One cysteine stands out in this target: it follows a pair of alanines and precedes a histidine, in the kind of motif through which c-type cytochromes attach heme. The target is a cytochrome c from Pseudomonadota, and the binder is a nanobody, numbered sequentially along its chain. Every structure here is predicted, and every verdict on binding is computed, not measured.

Target: MRRVGRLRAVLCAMALTVVGSAASHAQDRSGFEAKIEYCKTCHGLSAQGYRGWFPMPRLAGQQPQYLENQLRAFLEHRRTNPVMANAAHGLSSAMIASLATHLKNLDPKPIGGAPRGSLAVGKRIYEEGLPDSNVPACAACHGSDGKGQNEIPRLAGQLYEYTVGQLAGWTKTRGSATDTSAIMAPTSHNLARSQVEAVAAYVSYMQ

Starting nanobody: QVQLVESGGGLVQPGRSLRLSCAASGYTISTSFMAWYRQAPGKQRELVASISSGGATFYADSVKGRFTISRDNGKNTVYLQMNSLKPEDTAVYYCNVILKGYWGQGTQVTVSS

A model of the two together, with the target as the first chain:
Amino acid sequence: MRRVGRLRAVLCAMALTVVGSAASHAQDRSGFEAKIEYCKTCHGLSAQGYRGWFPMPRLAGQQPQYLENQLRAFLEHRRTNPVMANAAHGLSSAMIASLATHLKNLDPKPIGGAPRGSLAVGKRIYEEGLPDSNVPACAACHGSDGKGQNEIPRLAGQLYEYTVGQLAGWTKTRGSATDTSAIMAPTSHNLARSQVEAVAAYVSYMQ
Amino acid sequence: QVQLVESGGGLVQPGRSLRLSCAASGYTISTSFMAWYRQAPGKQRELVASISSGGATFYADSVKGRFTISRDNGKNTVYLQMNSLKPEDTAVYYCNVILKGYWGQGTQVTVSS
């Protein structure tokens, strides 16, 4: 019994050592996987967004530099959202970069469900802007495909309700410290509510 | 007094190239997004190409692969290289400082046999 117990103790210690090493590597992998699964708890299983009156934006396919800048802005209170500030608080710079890269590589189909009645108006605003209101074509910065580039965010497939909320209330939650906010604040200010809704519906169906 | 002066338009045959220039004075473009728009007779003005302050470029689908926007901040100038021109490219081309409402007078491009 003691010799078999010692052999079992050695195997348990060797298994504990292997489990300890695997737990260290699994902790590193599960650290990232736990953080990405945490994001998906609110932002959808494919990071496609989650519709509702508290819309959780699509993160899938988003520009990594934009994601990193926004996570830092939440943490630094340059963008106001207590939930996202708390979510960002526990993220290292390396974790933020890894999350942003992973999310960039996701490409779920848009959720849909936006009103369809103003899609032609939304398309025209997106492609041509509203010159008489000093609203540039959205495509001039976000691209004709709506995918953005670098720090300029993807709009394609973004939730209708989220986009309406961001455009209608831009300055309420965002500072003016970044080049992106300096451009978007006046752009959003110059849109009437119906125009916000039209362009938000249009981008929500872009792939 | 802000001025945007477009140049380089003209009459060309299909398949040829033109290079448009937009020289700005009274305004420093280095921190601005710049765009080229065009307007054909009886049509609305449309975006052709844009360039960010950091050099990121975007193109209308109708010109992608044929047109190239560039900037030379030292010369306070934006360019549009237009290759493989088509009759459908016939328009007045306008330079624009995005969000500032500054527009040039336009330069005519005519592509016909």

Each round alters the parent, meaning the best design so far. The first parent is the starting nanobody, which has no reliable placement on the target.

Round 1 makes G101->N in CDR3, and the variant is predicted to bind less strongly. A flexible glycine gains an amide side chain, but neither design docks convincingly, so contacts cannot explain the drop.

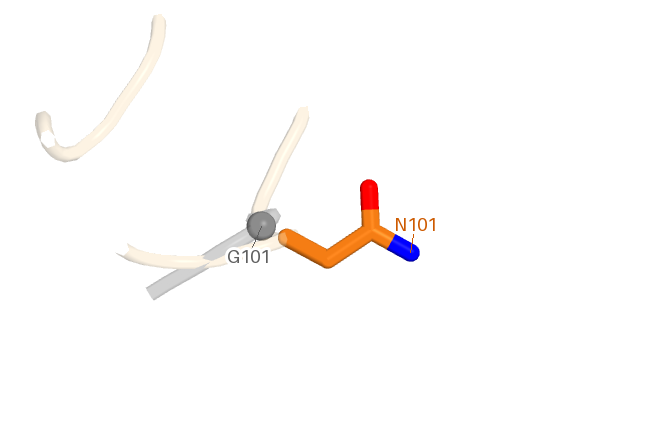
G101->N, with the old binder overlaid on the new pose and no target residue near enough to draw; close-ups show old side chains gray, new ones orange and target residues blue. The close-ups each come from a single predicted structure, whose polar contacts are dashed; some don't hold up in repeat predictions, and the text doesn't count them.

In round 2, the computed effect of S50->A on binding is negative. This CDR2 position loses its hydroxyl, and there is still no dependable pose to interpret.

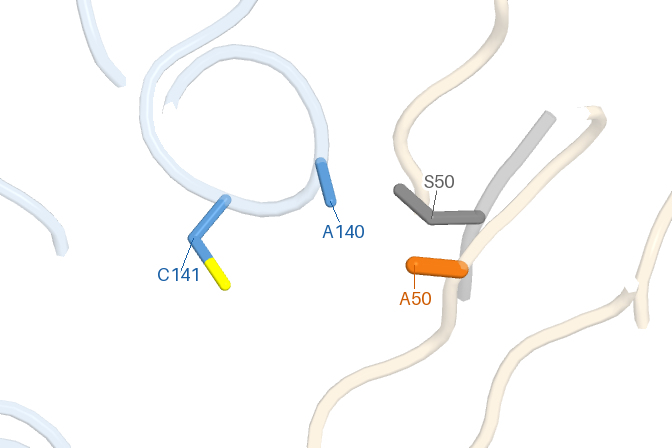
S50->A beside target A140 and C141.

Round 3 combines F33->L, T57->Q and L99->Y, one in each CDR, and I'd call the set a predicted loser. Docking stays uncertain, and no single change can be blamed.

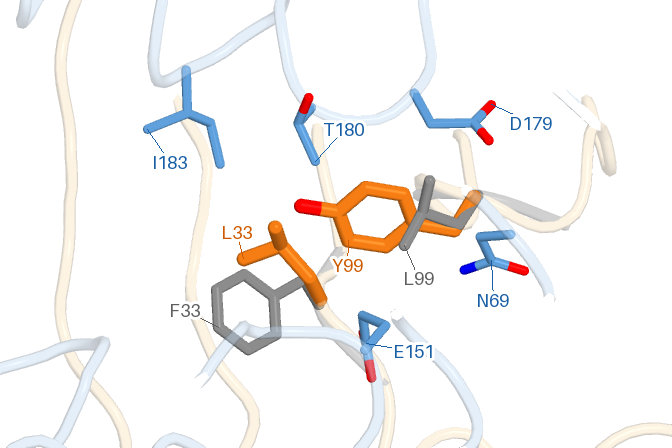
L99->Y and F33->L near target E151, D179, T180 and I183, with the old binder overlaid on the new pose.

Round 4 brings T57->D and F58->Y in CDR2 with I98->V in CDR3, and the variant is expected to bind less strongly. Adding a charge and a ring hydroxyl while trimming a methyl group leaves the placement unresolved.

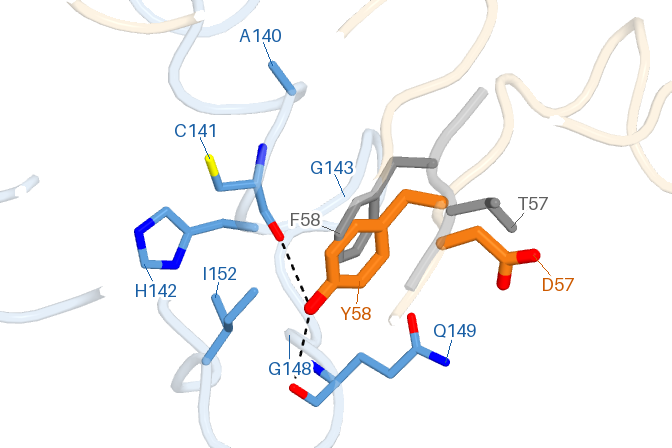
F58->Y and T57->D near target A140, C141, Q149 and I152.

In round 5, the modelled effect of A56->L on binding is positive. A credible pose appears, with this CDR2 leucine resting against target Q149 and N150. Its longer side chain plausibly reaches surface that alanine cannot. This variant becomes the parent.

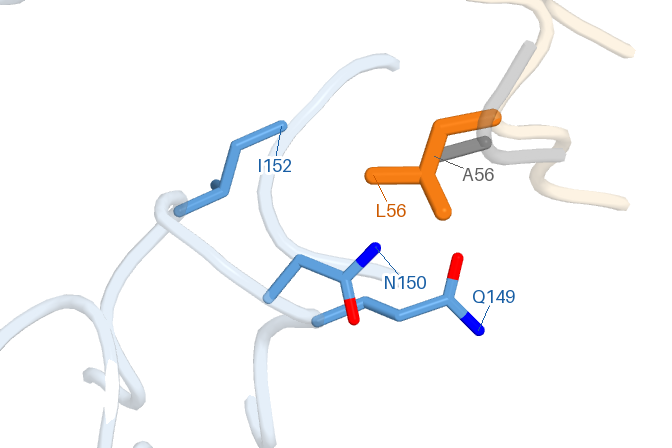
A56->L with target Q149, N150 and I152.

Round 6 joins F33->W, S52->L and L99->N, a predicted winner for binding. In CDR1, W33 keeps the old ring's contacts with target C141, I152 and I183 and adds T180. In CDR2, L52 meets target I152, where serine had no lasting partner.

N99 keeps leucine's backbone hydrogen bond to target N134 and its contact with P136, but trades packing against I183, P186 and T187 for hydrogen bonds to T187 and the I183 backbone. An amide seems well suited to those polar groups, though the three changes share the credit. Binder L47 and F58 let go of target A137 and I152, respectively. All three changes carry forward.

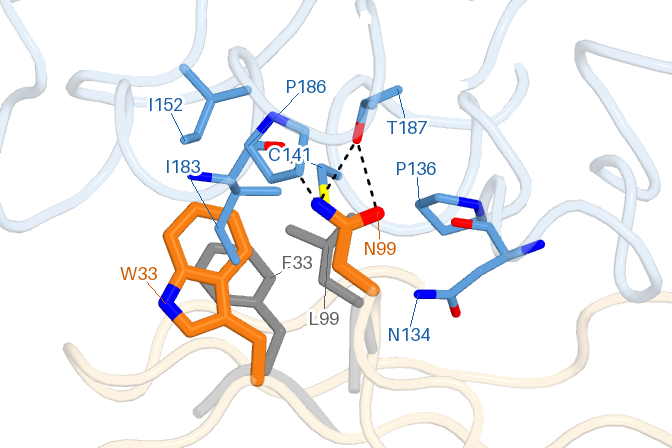
L99->N and F33->W among target N134, C141, I152, I183 and T187.

Round 7 tests I98->V alone, and the variant is predicted to bind far less strongly. I98 lies against target P136; with valine, the binder has no trustworthy pose. This parent may depend on isoleucine's extra reach.

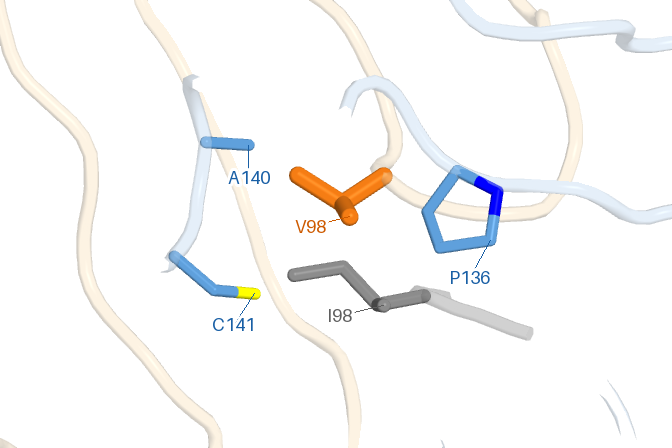
I98->V near target P136, A140 and C141.

In round 8, the computed effect of S50->I is positive. Serine contacts target A140 and hydrogen-bonds to its backbone, whereas isoleucine only grazes P136, A140 and C141. The pose shifts: binder W33 leaves target C141 and I152 for A182, P186 and a hydrogen bond to D179, while binder Y37 loses its bond to the target A137 backbone. The benefit may come from this repositioning more than from isoleucine's own contacts. I50 joins the parent.

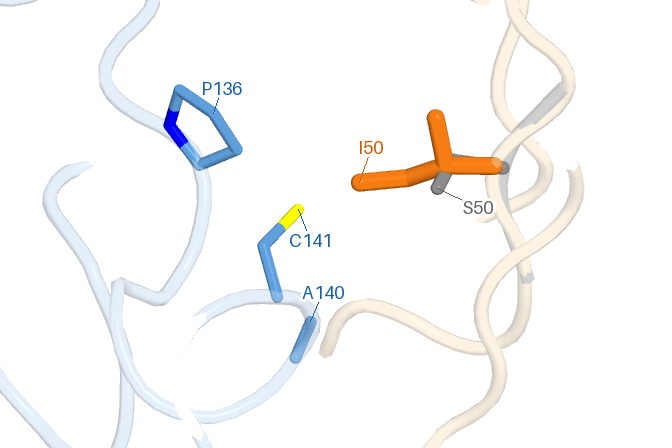
S50->I by target P136, A140 and C141, with the old binder overlaid on the new pose.

Round 9 makes F58->N, which I'd call a heavy loser in predicted binding. The phenyl ring covers target A140, C141 and I152, a nonpolar patch that a small amide probably suits poorly. The variant no longer docks reliably.

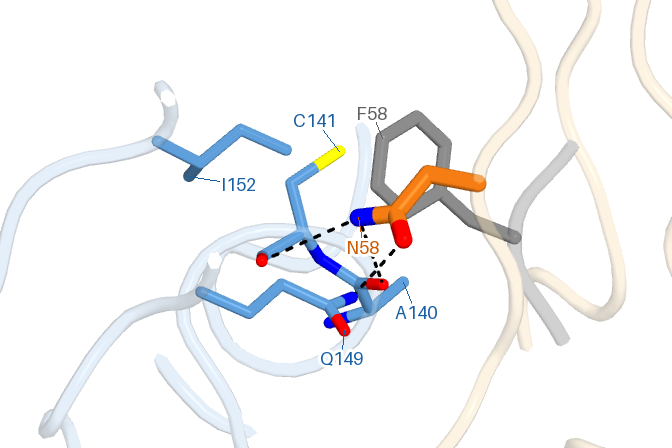
F58->N with target A140, C141, Q149 and I152.

Round 10 combines W33->L, I50->V and N99->W, and binding is expected to be much weaker. The changes remove side chains that hydrogen-bond to target D179 and T187, and no clear pose remains. Tryptophan may be too bulky at binder position 99, but it is not tested alone.

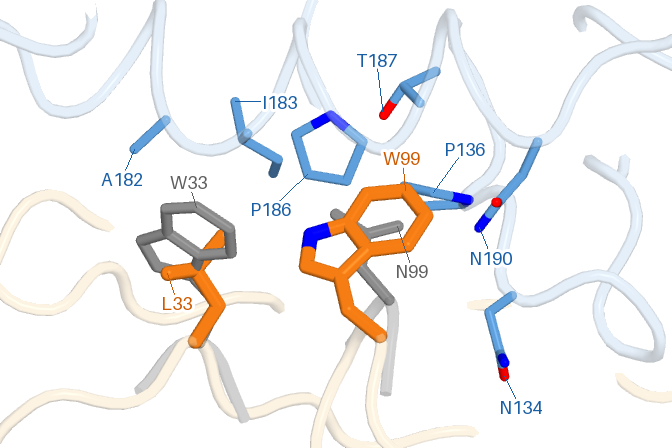
N99->W and W33->L near target N134, I183, P186 and T187.

In round 11, the modelled effect of W33->S, S53->G and G54->L is about neutral. S33 gives up tryptophan's contacts with target D179, A182, I183 and P186. In CDR2, G53 loses serine's side-chain bond to target D179, but both 53 and 54 keep their backbone bonds to it, and L54 leans against it. Binder F58 gains target Q149, and binder N99 bonds to the target N134 backbone. Gains seem to offset losses, and the parent stays.

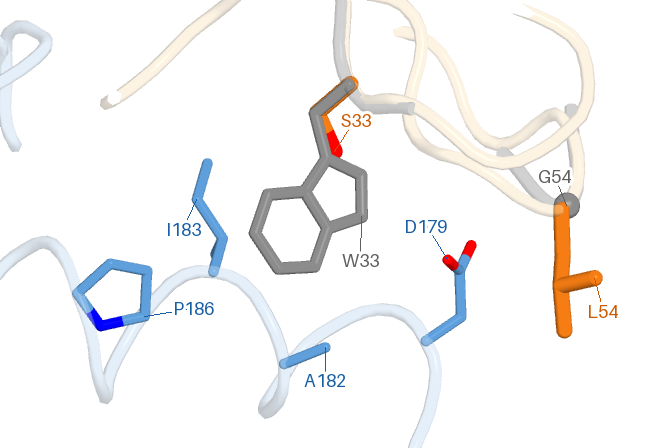
W33->S and G54->L with target D179, A182, I183 and P186.

Round 12 tries F58->M, a predicted loser. Methionine keeps target C141 and I152 but drops A140, which binder L47 picks up. A flexible chain may fill this patch less well than a flat ring, even though both are nonpolar.

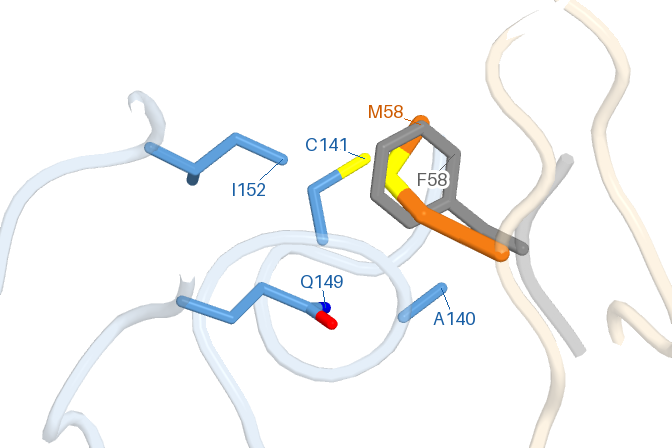
F58->M beside target A140, C141, Q149 and I152.

Round 13 makes W33->F, I50->S and F58->Y, and the variant is computed to bind far less strongly. Phenylalanine cannot supply tryptophan's hydrogen bond to target D179, serine undoes round 8, and tyrosine adds a hydroxyl near the nonpolar patch. Docking becomes uncertain, and any of these could contribute.

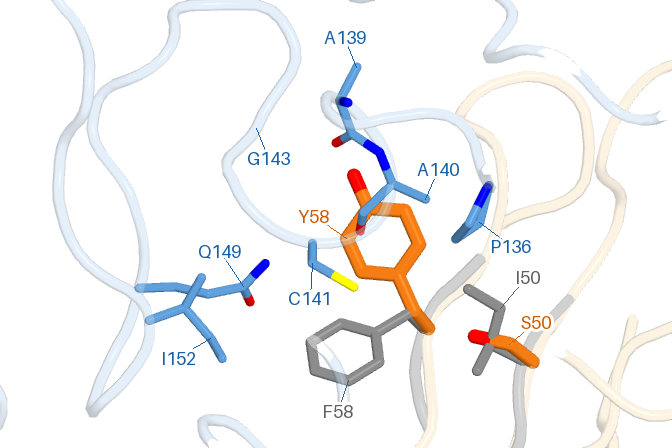
F58->Y and I50->S near target P136, A140, C141 and I152, with the variant overlaid on the earlier pose.

In round 14, the predicted effect of F58->H is strongly negative. Phenylalanine's seat on target A140, C141 and I152 gives way to an unresolved pose. Aromaticity alone appears insufficient when the ring is smaller and more polar.

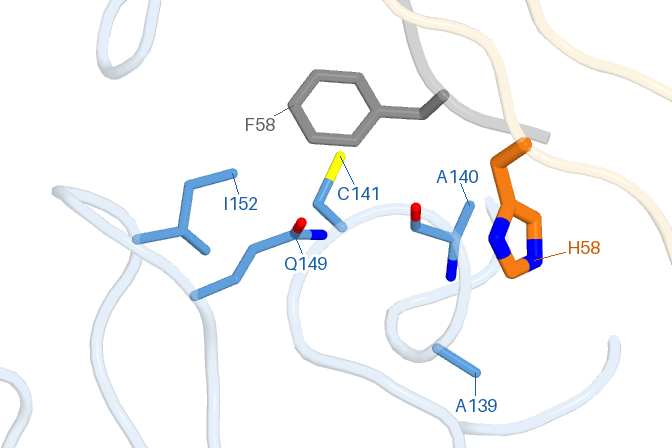
F58->H near target A140, C141, Q149 and I152.

Round 15 makes G101->L, and I'd call it a loser for modelled binding. Both residues merely brush target N134. Binder K100 gains a backbone hydrogen bond to that residue, while binder W103 loses target P131, possibly an unfavorable trade.

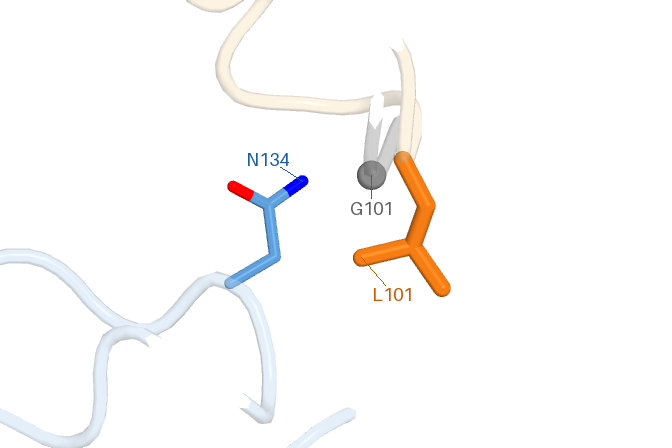
G101->L beside target N134.

Round 16 combines W33->N, I98->V and G101->N, and the variant is predicted to bind far more strongly. N33 surrenders tryptophan's bond to target D179 and most of its packing, just skimming I183. V98 contacts target I183 where isoleucine met P136, and N101, like glycine, hardly reaches target N134. Elsewhere, binder R45 gains target P131, binder F58 gains target Q149, and binder N99 bonds to the target N134 backbone.

Both I98->V and G101->N hurt when made alone in earlier parents, so context matters. Perhaps removing tryptophan frees room for valine beside target I183, but no variant isolates the cause. All three enter the parent.

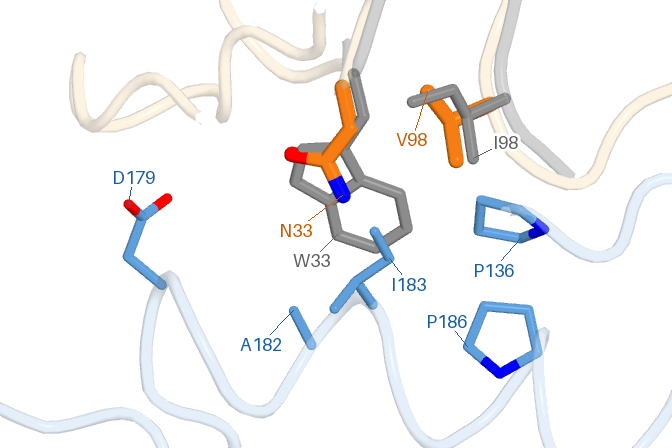
W33->N and I98->V among target P136, D179, I183 and P186.

In round 17, the computed effect of N99->P is strongly negative. Asparagine hydrogen-bonds to target T187 and the N134 backbone, and through its own backbone to N190. Proline contacts target N134 and P186 and makes a backbone bond to N134, but loses the T187 and N190 bonds, probably because it lacks both a polar side chain and a backbone NH. Binder N33 settles against target I183, while binder R45 leaves target P131.

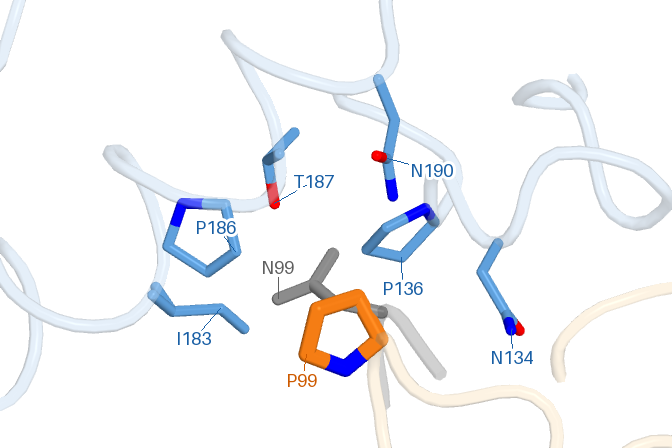
N99->P with target N134, P186, T187 and N190.

Round 18 tries F58->T, a predicted loser for binding. Threonine contacts target A140 and C141 and bonds to the A140 backbone, but lacks the ring's reach to Q149 and I152. Binder L56 picks up target I152, while binder S53 and G54 each lose a bond to target D179. The new hydrogen bond apparently cannot repay those losses.

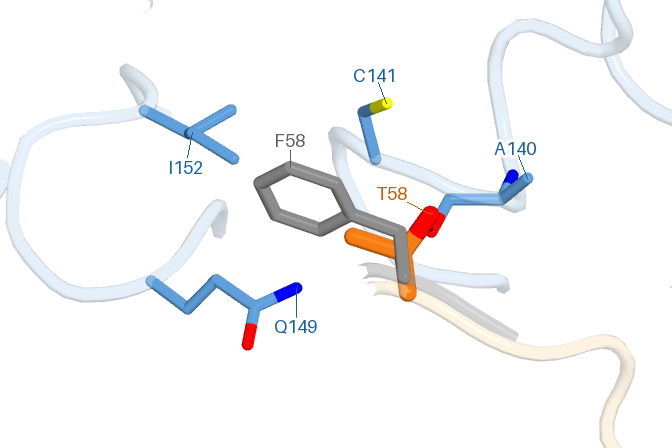
F58->T beside target A140, C141, Q149 and I152.

The best design is the round 16 variant, carrying F33->N, S50->I, S52->L, A56->L, I98->V, L99->N and G101->N. It has a confidently modelled interface and is predicted to bind far better than the start.

Final nanobody: QVQLVESGGGLVQPGRSLRLSCAASGYTISTSNMAWYRQAPGKQRELVAIILSGGLTFYADSVKGRFTISRDNGKNTVYLQMNSLKPEDTAVYYCNVVNKNYWGQGTQVTVSS

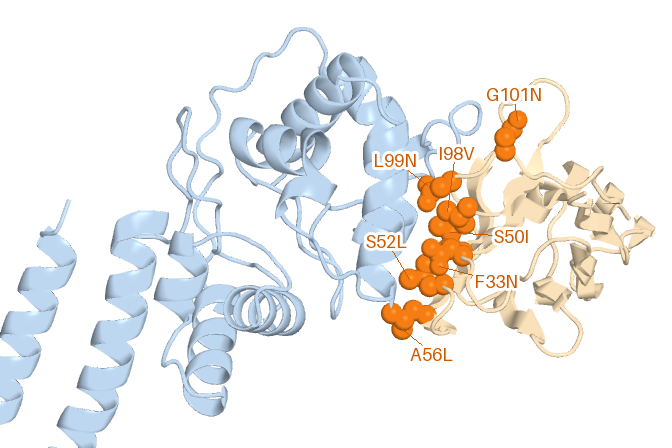
The whole final complex, with the target pale blue, the binder pale orange and side chains that differ from the start as orange spheres.

The predictions favor phenylalanine at binder position 58, against target C141, Q149 and I152, and asparagine at 99, resting on target P186 and hydrogen-bonding to N134, T187 and N190. In CDR2, they favor leucine at 52 against target D179 and T180, with the binder's S53 side chain and G54 backbone bonding to that aspartate. The framework contributes too: Y37 and R45 meet target P131, R45 forms a salt bridge with target D132, and binder D61 bonds to target S144.

Larger aliphatic side chains at binder positions 50 and 56 each help, although neither is a main contact in the final model. Valine at 98 is favored only alongside N33 and N101. The predictions argue against proline at 99, leucine at 101, and smaller, more polar or more flexible replacements for F58.